# Designing a minibinder for a DUF1667 domain-containing protein

The target is a DUF1667 domain-containing protein: MVDVEEIDLKNVNLEKYDKKVGDSKDFVCVICPNSCRLHVEVGPTGEVDVQGYQCKRGFEYGIQEFLQPIRMLITTMKIENGVLPVIPVRSNKEVPRERIFDAIEVVNQTVAQAPVKMGDILVDNLLDLGIHVIASRDMEAK

The starting design is this minibinder: DMFDVFDLLDQGKPEEAIAELQRLIAEGMSYKEARYLVNRIRAYYLNNGMEMPQELLDLIERYQ

Modelled complex:
């Protein structure tokens, strides 16, 4: 996980993030309604440059989205003895985008047991990321 | 791509998310990816107590 507050943009480990000199991408910032148009690129000396932001959060968003996009995991999990055959679940933290399908495979191999309460941990330490999969709602036993 | 579906759901646009999924399927999206996106959209409706439209029910059946 990238630490956007602590990263040295002049000394980024480009190989770790599958980047190389000259890589660039444009983003529309989703942090606030201003929808700033960001440009992020790797300069000739390997430095990461961010343009178009108007605030610290937009700057951090551009770095995060360029180096390592993250998303909340939200899906359904099979549940036995429930009033429904599946329960909605989510991660308690954003998951690296490149790990999403590995995370889904763990969920697909998991079967919960009713009853379940919202917030119950259904997968502990998902993919060794320090992230849990939790129930998004209660599920009564049938 | 499939992350456009996530973004549409985050914007509260589930009908557009379904349409985008159908477009991606028509373009050759894998069964595994399509099944995940169906389950992602299903979770949206369940979490919000919303009645699922028929096109979503059809996708759920197809991608069991």
């Amino acid at each position: 996980m990238v630490d956007v507050e602590e990263i040295d943009l002049k000394n980024v480990n480009l190989e770790k993030y599958d980047k190389k000199v000259g890589d660039s991408k444009d983003f529309v910032c989703v942090i606030c309604p201003n929808s700033c148009r960001l440009h992020v690129e790797v300069g000739p000396t390997g430095e990461v440059d961010v343009q178009g932001y108007q605030c610290k959060r937009g700057f951090e968003y551009g770095i995060q989205e360029f180096l390592q996009p993250i998303r909340m995991l939200i899906t359904t999990m099979k549940i036995e003895n429930g009033v429904l055959p599946v329960i909605p679940v989510r991660s308690n933290k954003e998951v690296p985008r490149e790990r999403i399908f590995d995370a889904i495979e763990v969920v697909n191999q998991t079967v919960a047991q009713a009853p379940v309460k919202m917030g119950d941990i259904l997968v502990d330490n998902l993919l060794d990321l320090g992230i849990h999969v939790i129930a998004s709602r209660d599920m009564e036993a049938k | 791509d499939m992350f456009d579906v996530f973004d549409l759901l985050d914007q509260g646009k589930p009908e557009e998310a379904i349409a985008e999924l159908q477009r991606l399927i028509a373009e050759g999206m894998s069964y595994k990816e399509a099944r995940y996106l169906v389950n992602r959209i299903r979770a949206y409706y369940l979490n919000n107590g919303m009645e699922m439209p028929q096109e979503l029910l059809d996708l759920i059946e197809r991608y069991q």

Nothing here is tested at the bench; all structures and binding outcomes are computed predictions.

## The face of helix 3

If the binder takes on R35P and Y36F, its engagement with the target will likely be impaired. In the starting design, our reference, R35 only grazes target N108, while Y36 nestles among target T75, I100, F101 and I104 and hydrogen-bonds to the backbone of I74. The mutant cannot be placed reliably. Phenylalanine lacks tyrosine's hydroxyl and proline disrupts helices, so either could be responsible.

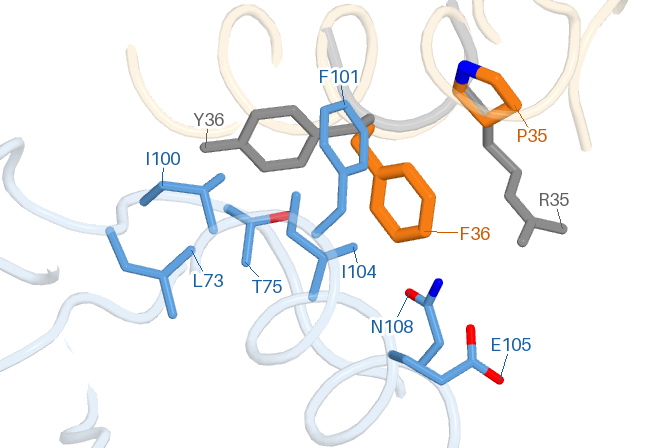
Y36F and R35P are laid onto the reference pose near target T75, I100, F101, I104 and N108, with old side chains gray, new ones orange and target residues blue. Only one of the repeated predictions is pictured each time, with dashes for its possible hydrogen bonds; the text follows the consensus of the predictions, so the two can differ.

The next design, with F6Y, E33A and A43S, is flagged for a predicted loss of affinity. In the reference, F6 brushes target R71, E33 leans on target F101 and A43 sits against target T75. The mutant's position is uncertain. Alanine may fall short of F101, or serine may be too polar for its spot.

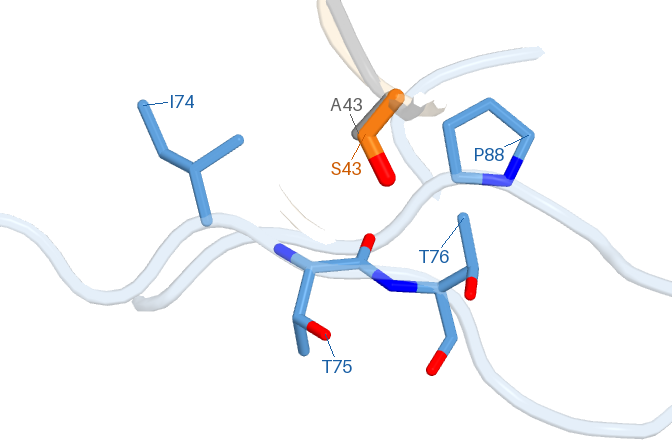
A43S is overlaid on the reference pose beside target I74, T75, T76 and P88.

With Y36F and A43I, the interface is likely worse than that of the reference. Again no dependable binding mode emerges. The ring at binder position 36 loses its hydroxyl, and a branched side chain replaces the methyl group facing target T75. A missing hydrogen bond and crowding are both plausible, but the design cannot separate them.

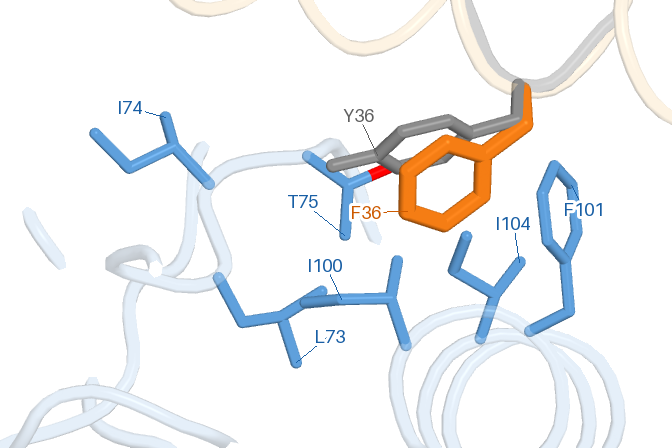
Y36F is set in the reference pose among target I74, T75, I100, F101 and I104.

## The N-terminus and helix 1

The predicted verdict on D1Y is worsened binding. D1, in the binder's opening loop, forms a salt bridge with target R97. Tyrosine cannot supply that negative charge, and the model no longer settles on a pose. Since this mutation comes alone, we can infer that the charge helps in this setting, or that a bulky ring fits poorly.

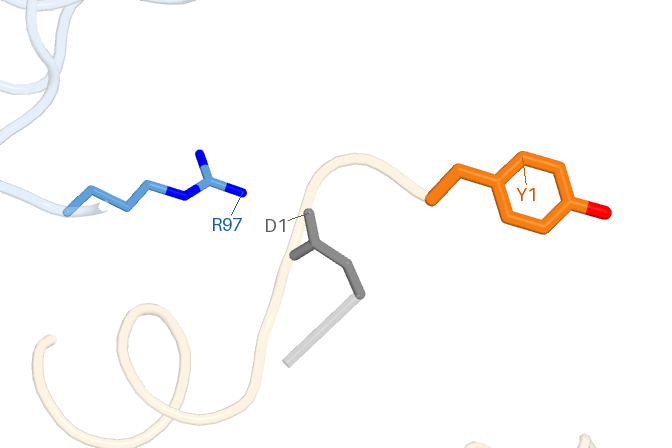
D1Y is laid onto the reference pose next to target R97.

M2L, F3W and L46W together give essentially no change in predicted binding. L2 keeps methionine's contact with target F101. Where F3 meets target R97, W3 also covers R71, I100 and F101. On helix 3, W46 extends leucine's contact with target P88 to L84, V86 and R137.

Meanwhile, the binder loses D1's salt bridge and the contacts of R42 with target T76 and N47 with target P88. Gains and losses may cancel, and the bridge is evidently not always essential. The reference stays.

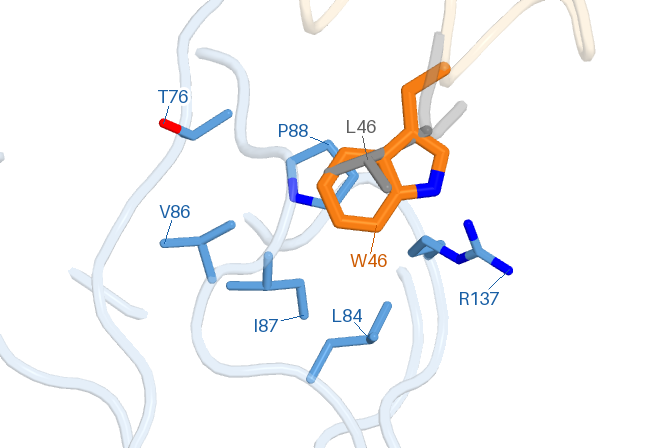
L46W is shown with target L84, V86, P88 and R137.

Once D7N is introduced, the interaction is predicted to stay about the same. The salt bridge from binder D7 to target R71 becomes a hydrogen bond, suggesting that a neutral polar partner is enough. Binder D1 also gains a salt bridge to target K25, and binder F3 a contact with target P69. The mutation is not kept.

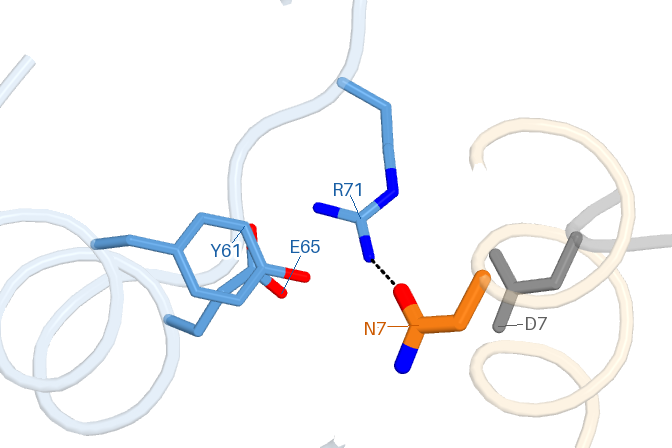
D7N appears beside target Y61, E65 and R71.

## Contacts along helices 1 and 3

A binder carrying D1S, E33D and N39G will likely engage the target less well. It has no trustworthy placement, so we reason from the old contacts. Serine removes the charge paired with target R97, and aspartate shortens the side chain resting on target F101. N39 only skims target T75 and T76, but glycine could loosen helix 3.

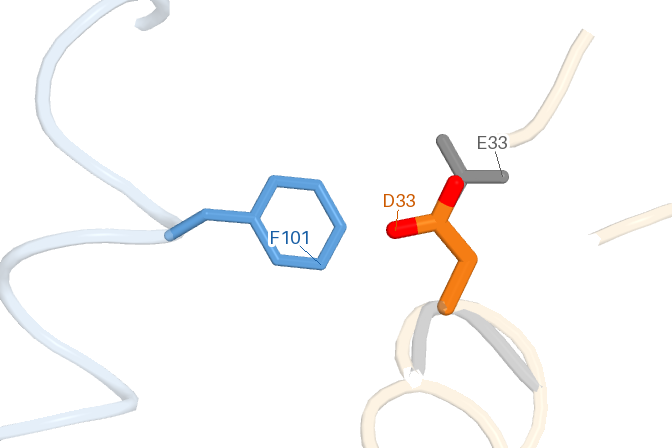
E33D is superposed on the reference pose near target F101.

Pairing E33D with N39A raises a flag for lower predicted affinity. Binder D1 is intact and alanine suits a helix, yet the pose is still unresolved. Either the reach from binder position 33 to target F101 or the light contact of N39 with target T75 and T76 may matter more than it appears to.

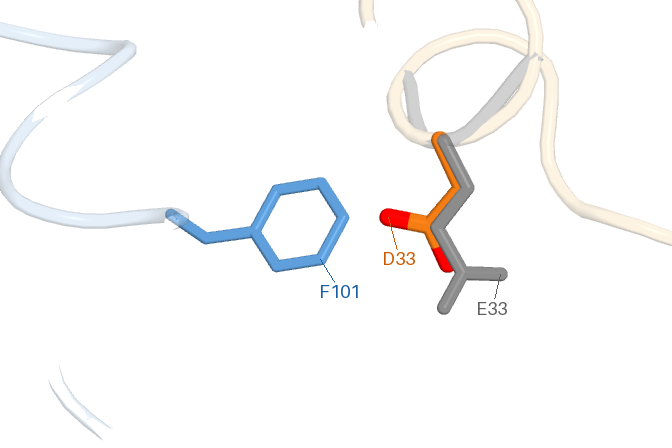
E33D, from the design with N39A, is laid onto the reference pose by target F101.

The interface made with F3D, N39Q and A43Q is likely poorer than the reference's. Aspartate might pair with target R97, but it removes the broad ring that F3 lays against that residue. The two glutamines add length near target T75 and T76, where room may be scarce. With no clear pose, these remain guesses.

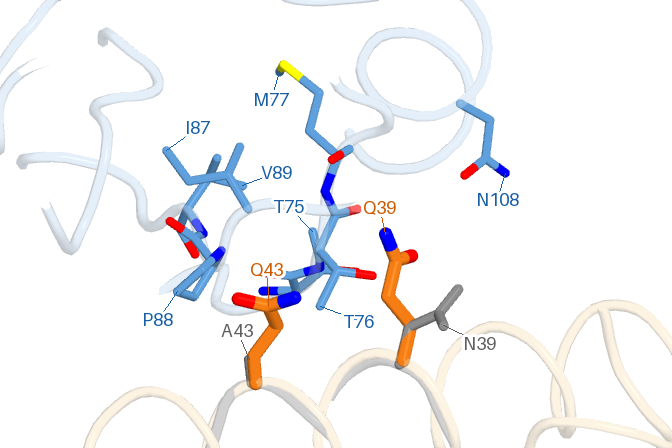
A43Q and N39Q are overlaid on the reference pose near target T75, T76 and P88.

For L46S alone, the computed verdict is weaker binding. Binder L46 rests on the nonpolar ring of target P88, and with serine the model cannot dock the binder convincingly. A small polar side chain probably leaves this patch uncovered, whereas the large tryptophan tried earlier keeps the contact.

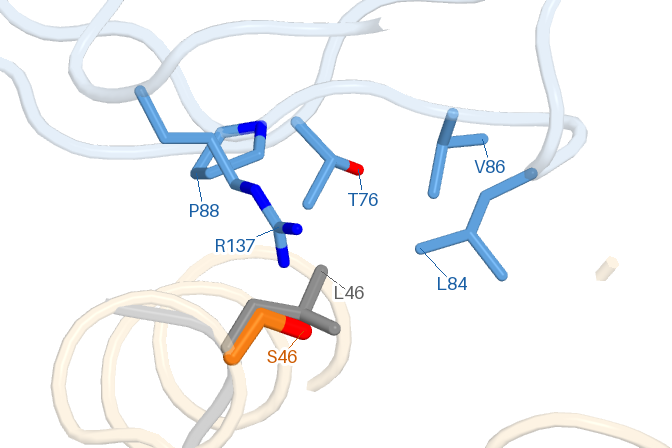
L46S is placed in the reference pose near target L84, V86, P88 and R137.

M2F, Y36N and A43R make a worse predicted binder, with no well-defined pose. Asparagine can hydrogen-bond but cannot fill the space Y36 occupies by target I100, F101 and I104. Arginine adds bulk and charge against target T75, and phenylalanine replaces a flexible methionine against target F101. Any of these could contribute.

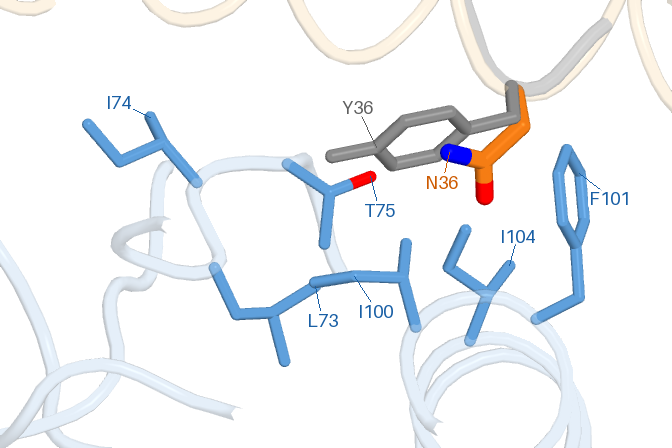
Y36N is laid onto the reference pose among target I74, T75, I100, F101 and I104.

Once M2F, F3W and Y36N are introduced, the modelled interaction weakens and the binder's placement is again in doubt. This time binder A43 is unchanged, and W3, which replaces the ring against target R97, has been tolerated in another design. Suspicion therefore falls on losing the Y36 ring, although M2F accompanies Y36N both times.

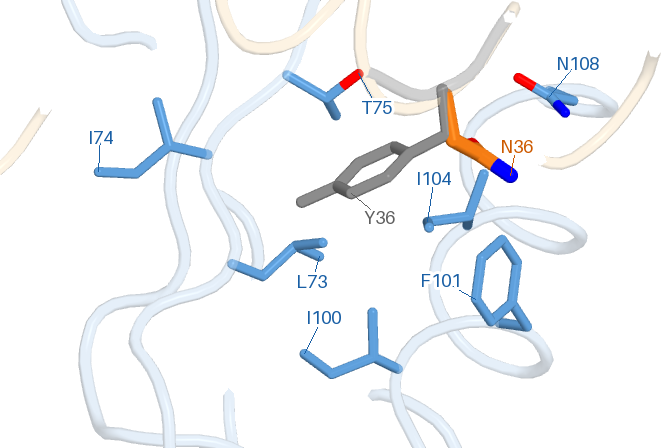
Y36N, from the design with M2F and F3W, is shown in the reference pose near target T75, I100, F101 and I104.

If the binder takes on L46K, its hold on the target will likely suffer. Lysine is long enough to replace leucine against target P88, but it brings a positive charge to a largely nonpolar patch near target R137. No reliable pose results. Taken with serine and tryptophan, this suggests that the position needs hydrophobic bulk.

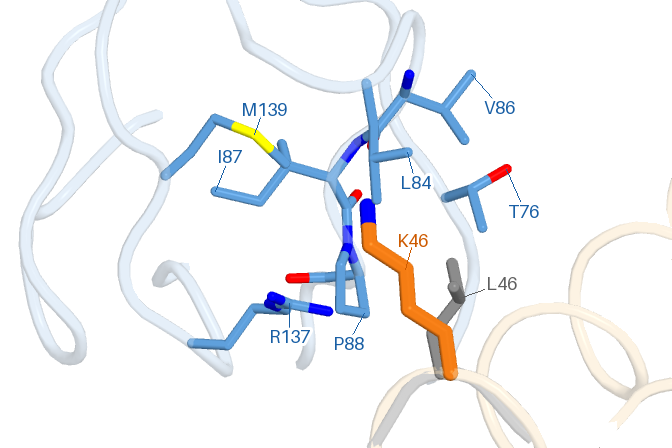
L46K is overlaid on the reference pose beside target L84, V86, P88 and R137.

## Around binder positions 42 and 37

F6M with R42W is flagged for a large predicted gain in affinity. M6, like F6, makes only glancing contact with target R71. W42 lies against target T76 and V86, as arginine does in the reference, and the backbone of binder L46 gains a hydrogen bond to target R137.

A flat, uncharged ring plausibly suits this strand surface better than a flexible, charged chain. Neither mutation is tried alone, however, so the credit is shared. Both carry forward into the new reference.

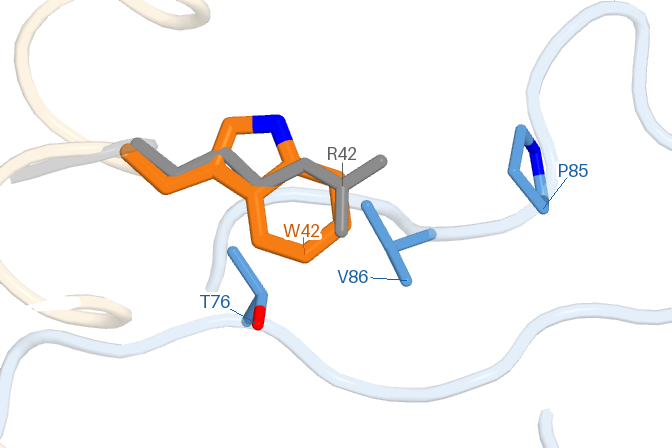
R42W is shown against target T76, P85 and V86.

With L37A added, the interface is likely far better than that of the reference. Neither leucine nor alanine at this helix 3 position makes steady contact with the target. The changes lie elsewhere: binder F3 gains target I100, and binder Y36 picks up contact with target F101 and a hydrogen bond to target E105, while binder K32 loses touch with F101.

The effect appears indirect, perhaps because a smaller side chain lets the binder's helices settle differently. This design becomes the reference.

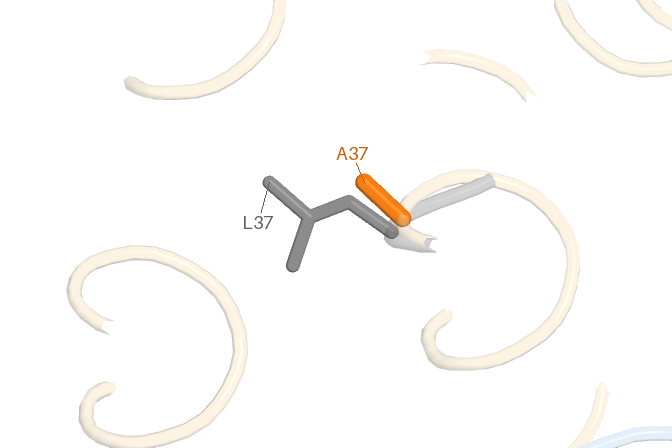
L37A is shown with no target residue close enough to draw.

## Residues facing target R97, T75 and P88

The predicted verdict on D1N, E33Q and A43L is much weaker binding. The first two remove negative charges, one paired with target R97 and the other on a side chain that now only grazes target F101. Leucine adds bulk where A43 meets target T75. The pose becomes unreliable, and crowding is one possible cause.

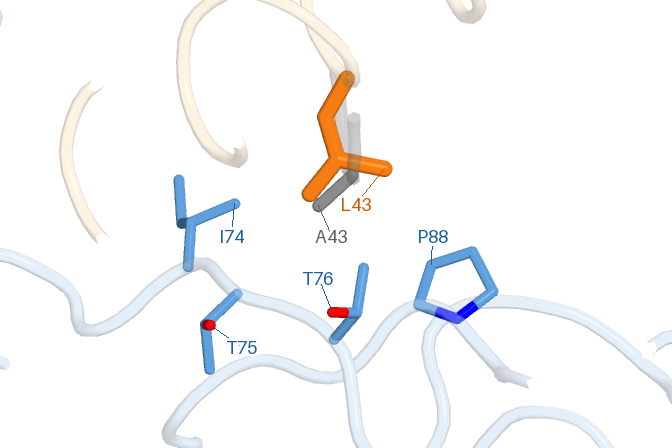
A43L appears beside target I74, T75, T76 and P88.

F3I with A43K gives a far worse predicted binder, which cannot be positioned with any certainty. In the reference, F3 spans target R97, I100 and F101, a surface that isoleucine may be too compact to cover. Lysine puts a long, charged chain where only a methyl group faces target T75.

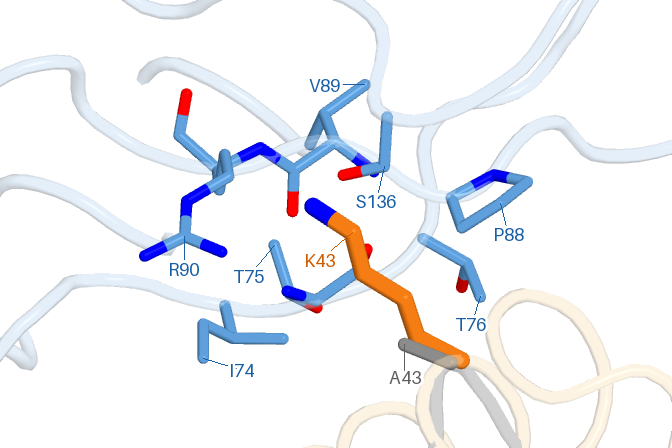
A43K is laid onto the reference pose near target I74, T75, T76 and P88.

Once F3N, K13Q and L46H are introduced, the computed interaction weakens sharply and no credible pose remains. Binder K13 lies in a loop with no lasting target contact. The likelier causes are the other two mutations, which put more polar groups against target R97, I100 and F101 at one site and target P88 at the other.

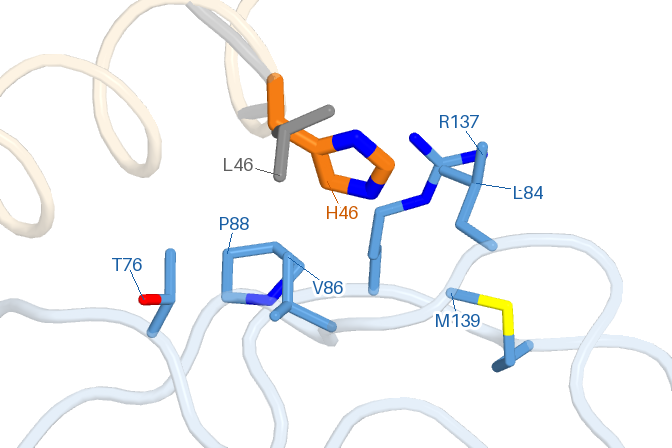
L46H is set in the reference pose near target L84, V86, P88 and R137.

## Helix 2 and binder position 40

If the binder takes on R23E, L24A and R40F, its engagement with the target will likely be enhanced. Positions 23 and 24, on helix 2, have no steady target contact before or after. On helix 3, R40 rests on target I74, whereas F40 meets target T75 and I104. Binder M2 also gains I104, and binder A43 gains I74.

An aromatic ring probably suits this hydrophobic patch, though the helix 2 mutations could help indirectly. All three are kept.

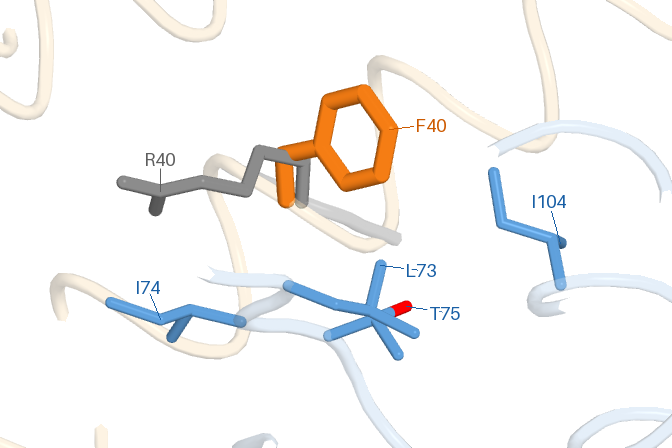
R40F is shown with target L73, I74, T75 and I104.

## What the target wants from a binder

The best design carries F6M, R23E, L24A, L37A, R40F and R42W. It is predicted to bind far better than the starting design, with a confidently modelled interface.

Its sequence is: DMFDVMDLLDQGKPEEAIAELQEAIAEGMSYKEARYAVNFIWAYYLNNGMEMPQELLDLIERYQ

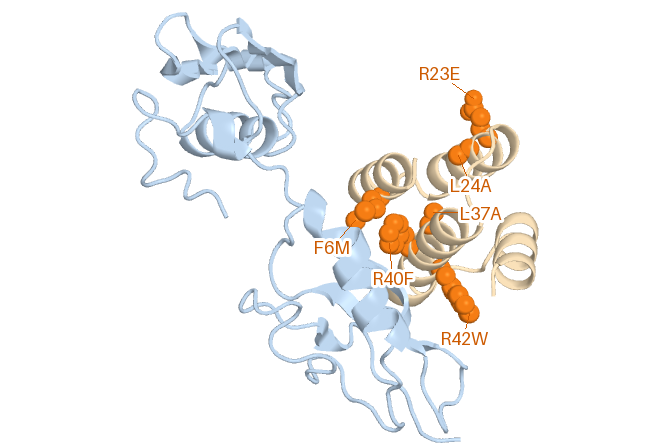
The final complex shows the target in pale blue and the binder in pale orange, with side chains that differ from the start as orange spheres.

The predictions favor hydrophobic cover for the target helix bearing R97, I100, F101 and I104. Binder M2 and an aromatic residue at position 3 supply it from helix 1, and Y36 and F40 from helix 3. Y36 also hydrogen-bonds to target E105. Every design replacing this tyrosine fares worse, though always alongside other mutations.

Along the target's strands, the predictions favor W42 against T76 and V86, a small A43 against I74 and T75, and a large hydrophobic residue at binder position 46 against P88, which binder N47 also touches. Polar contacts complete the interface: binder N39 with target T76, the L46 backbone with target R137, and aspartate or asparagine at binder position 7 with target R71. Away from the contact surface, alanine is favored over leucine at binder position 37.

The clearest things to avoid are serine or lysine at binder position 46 and tyrosine at position 1, each predicted to weaken binding by itself. On the less direct evidence of combined mutations, the predictions also disfavor enlarging A43, removing the ring at position 3, replacing E33 or N39, and putting proline or glycine into helix 3.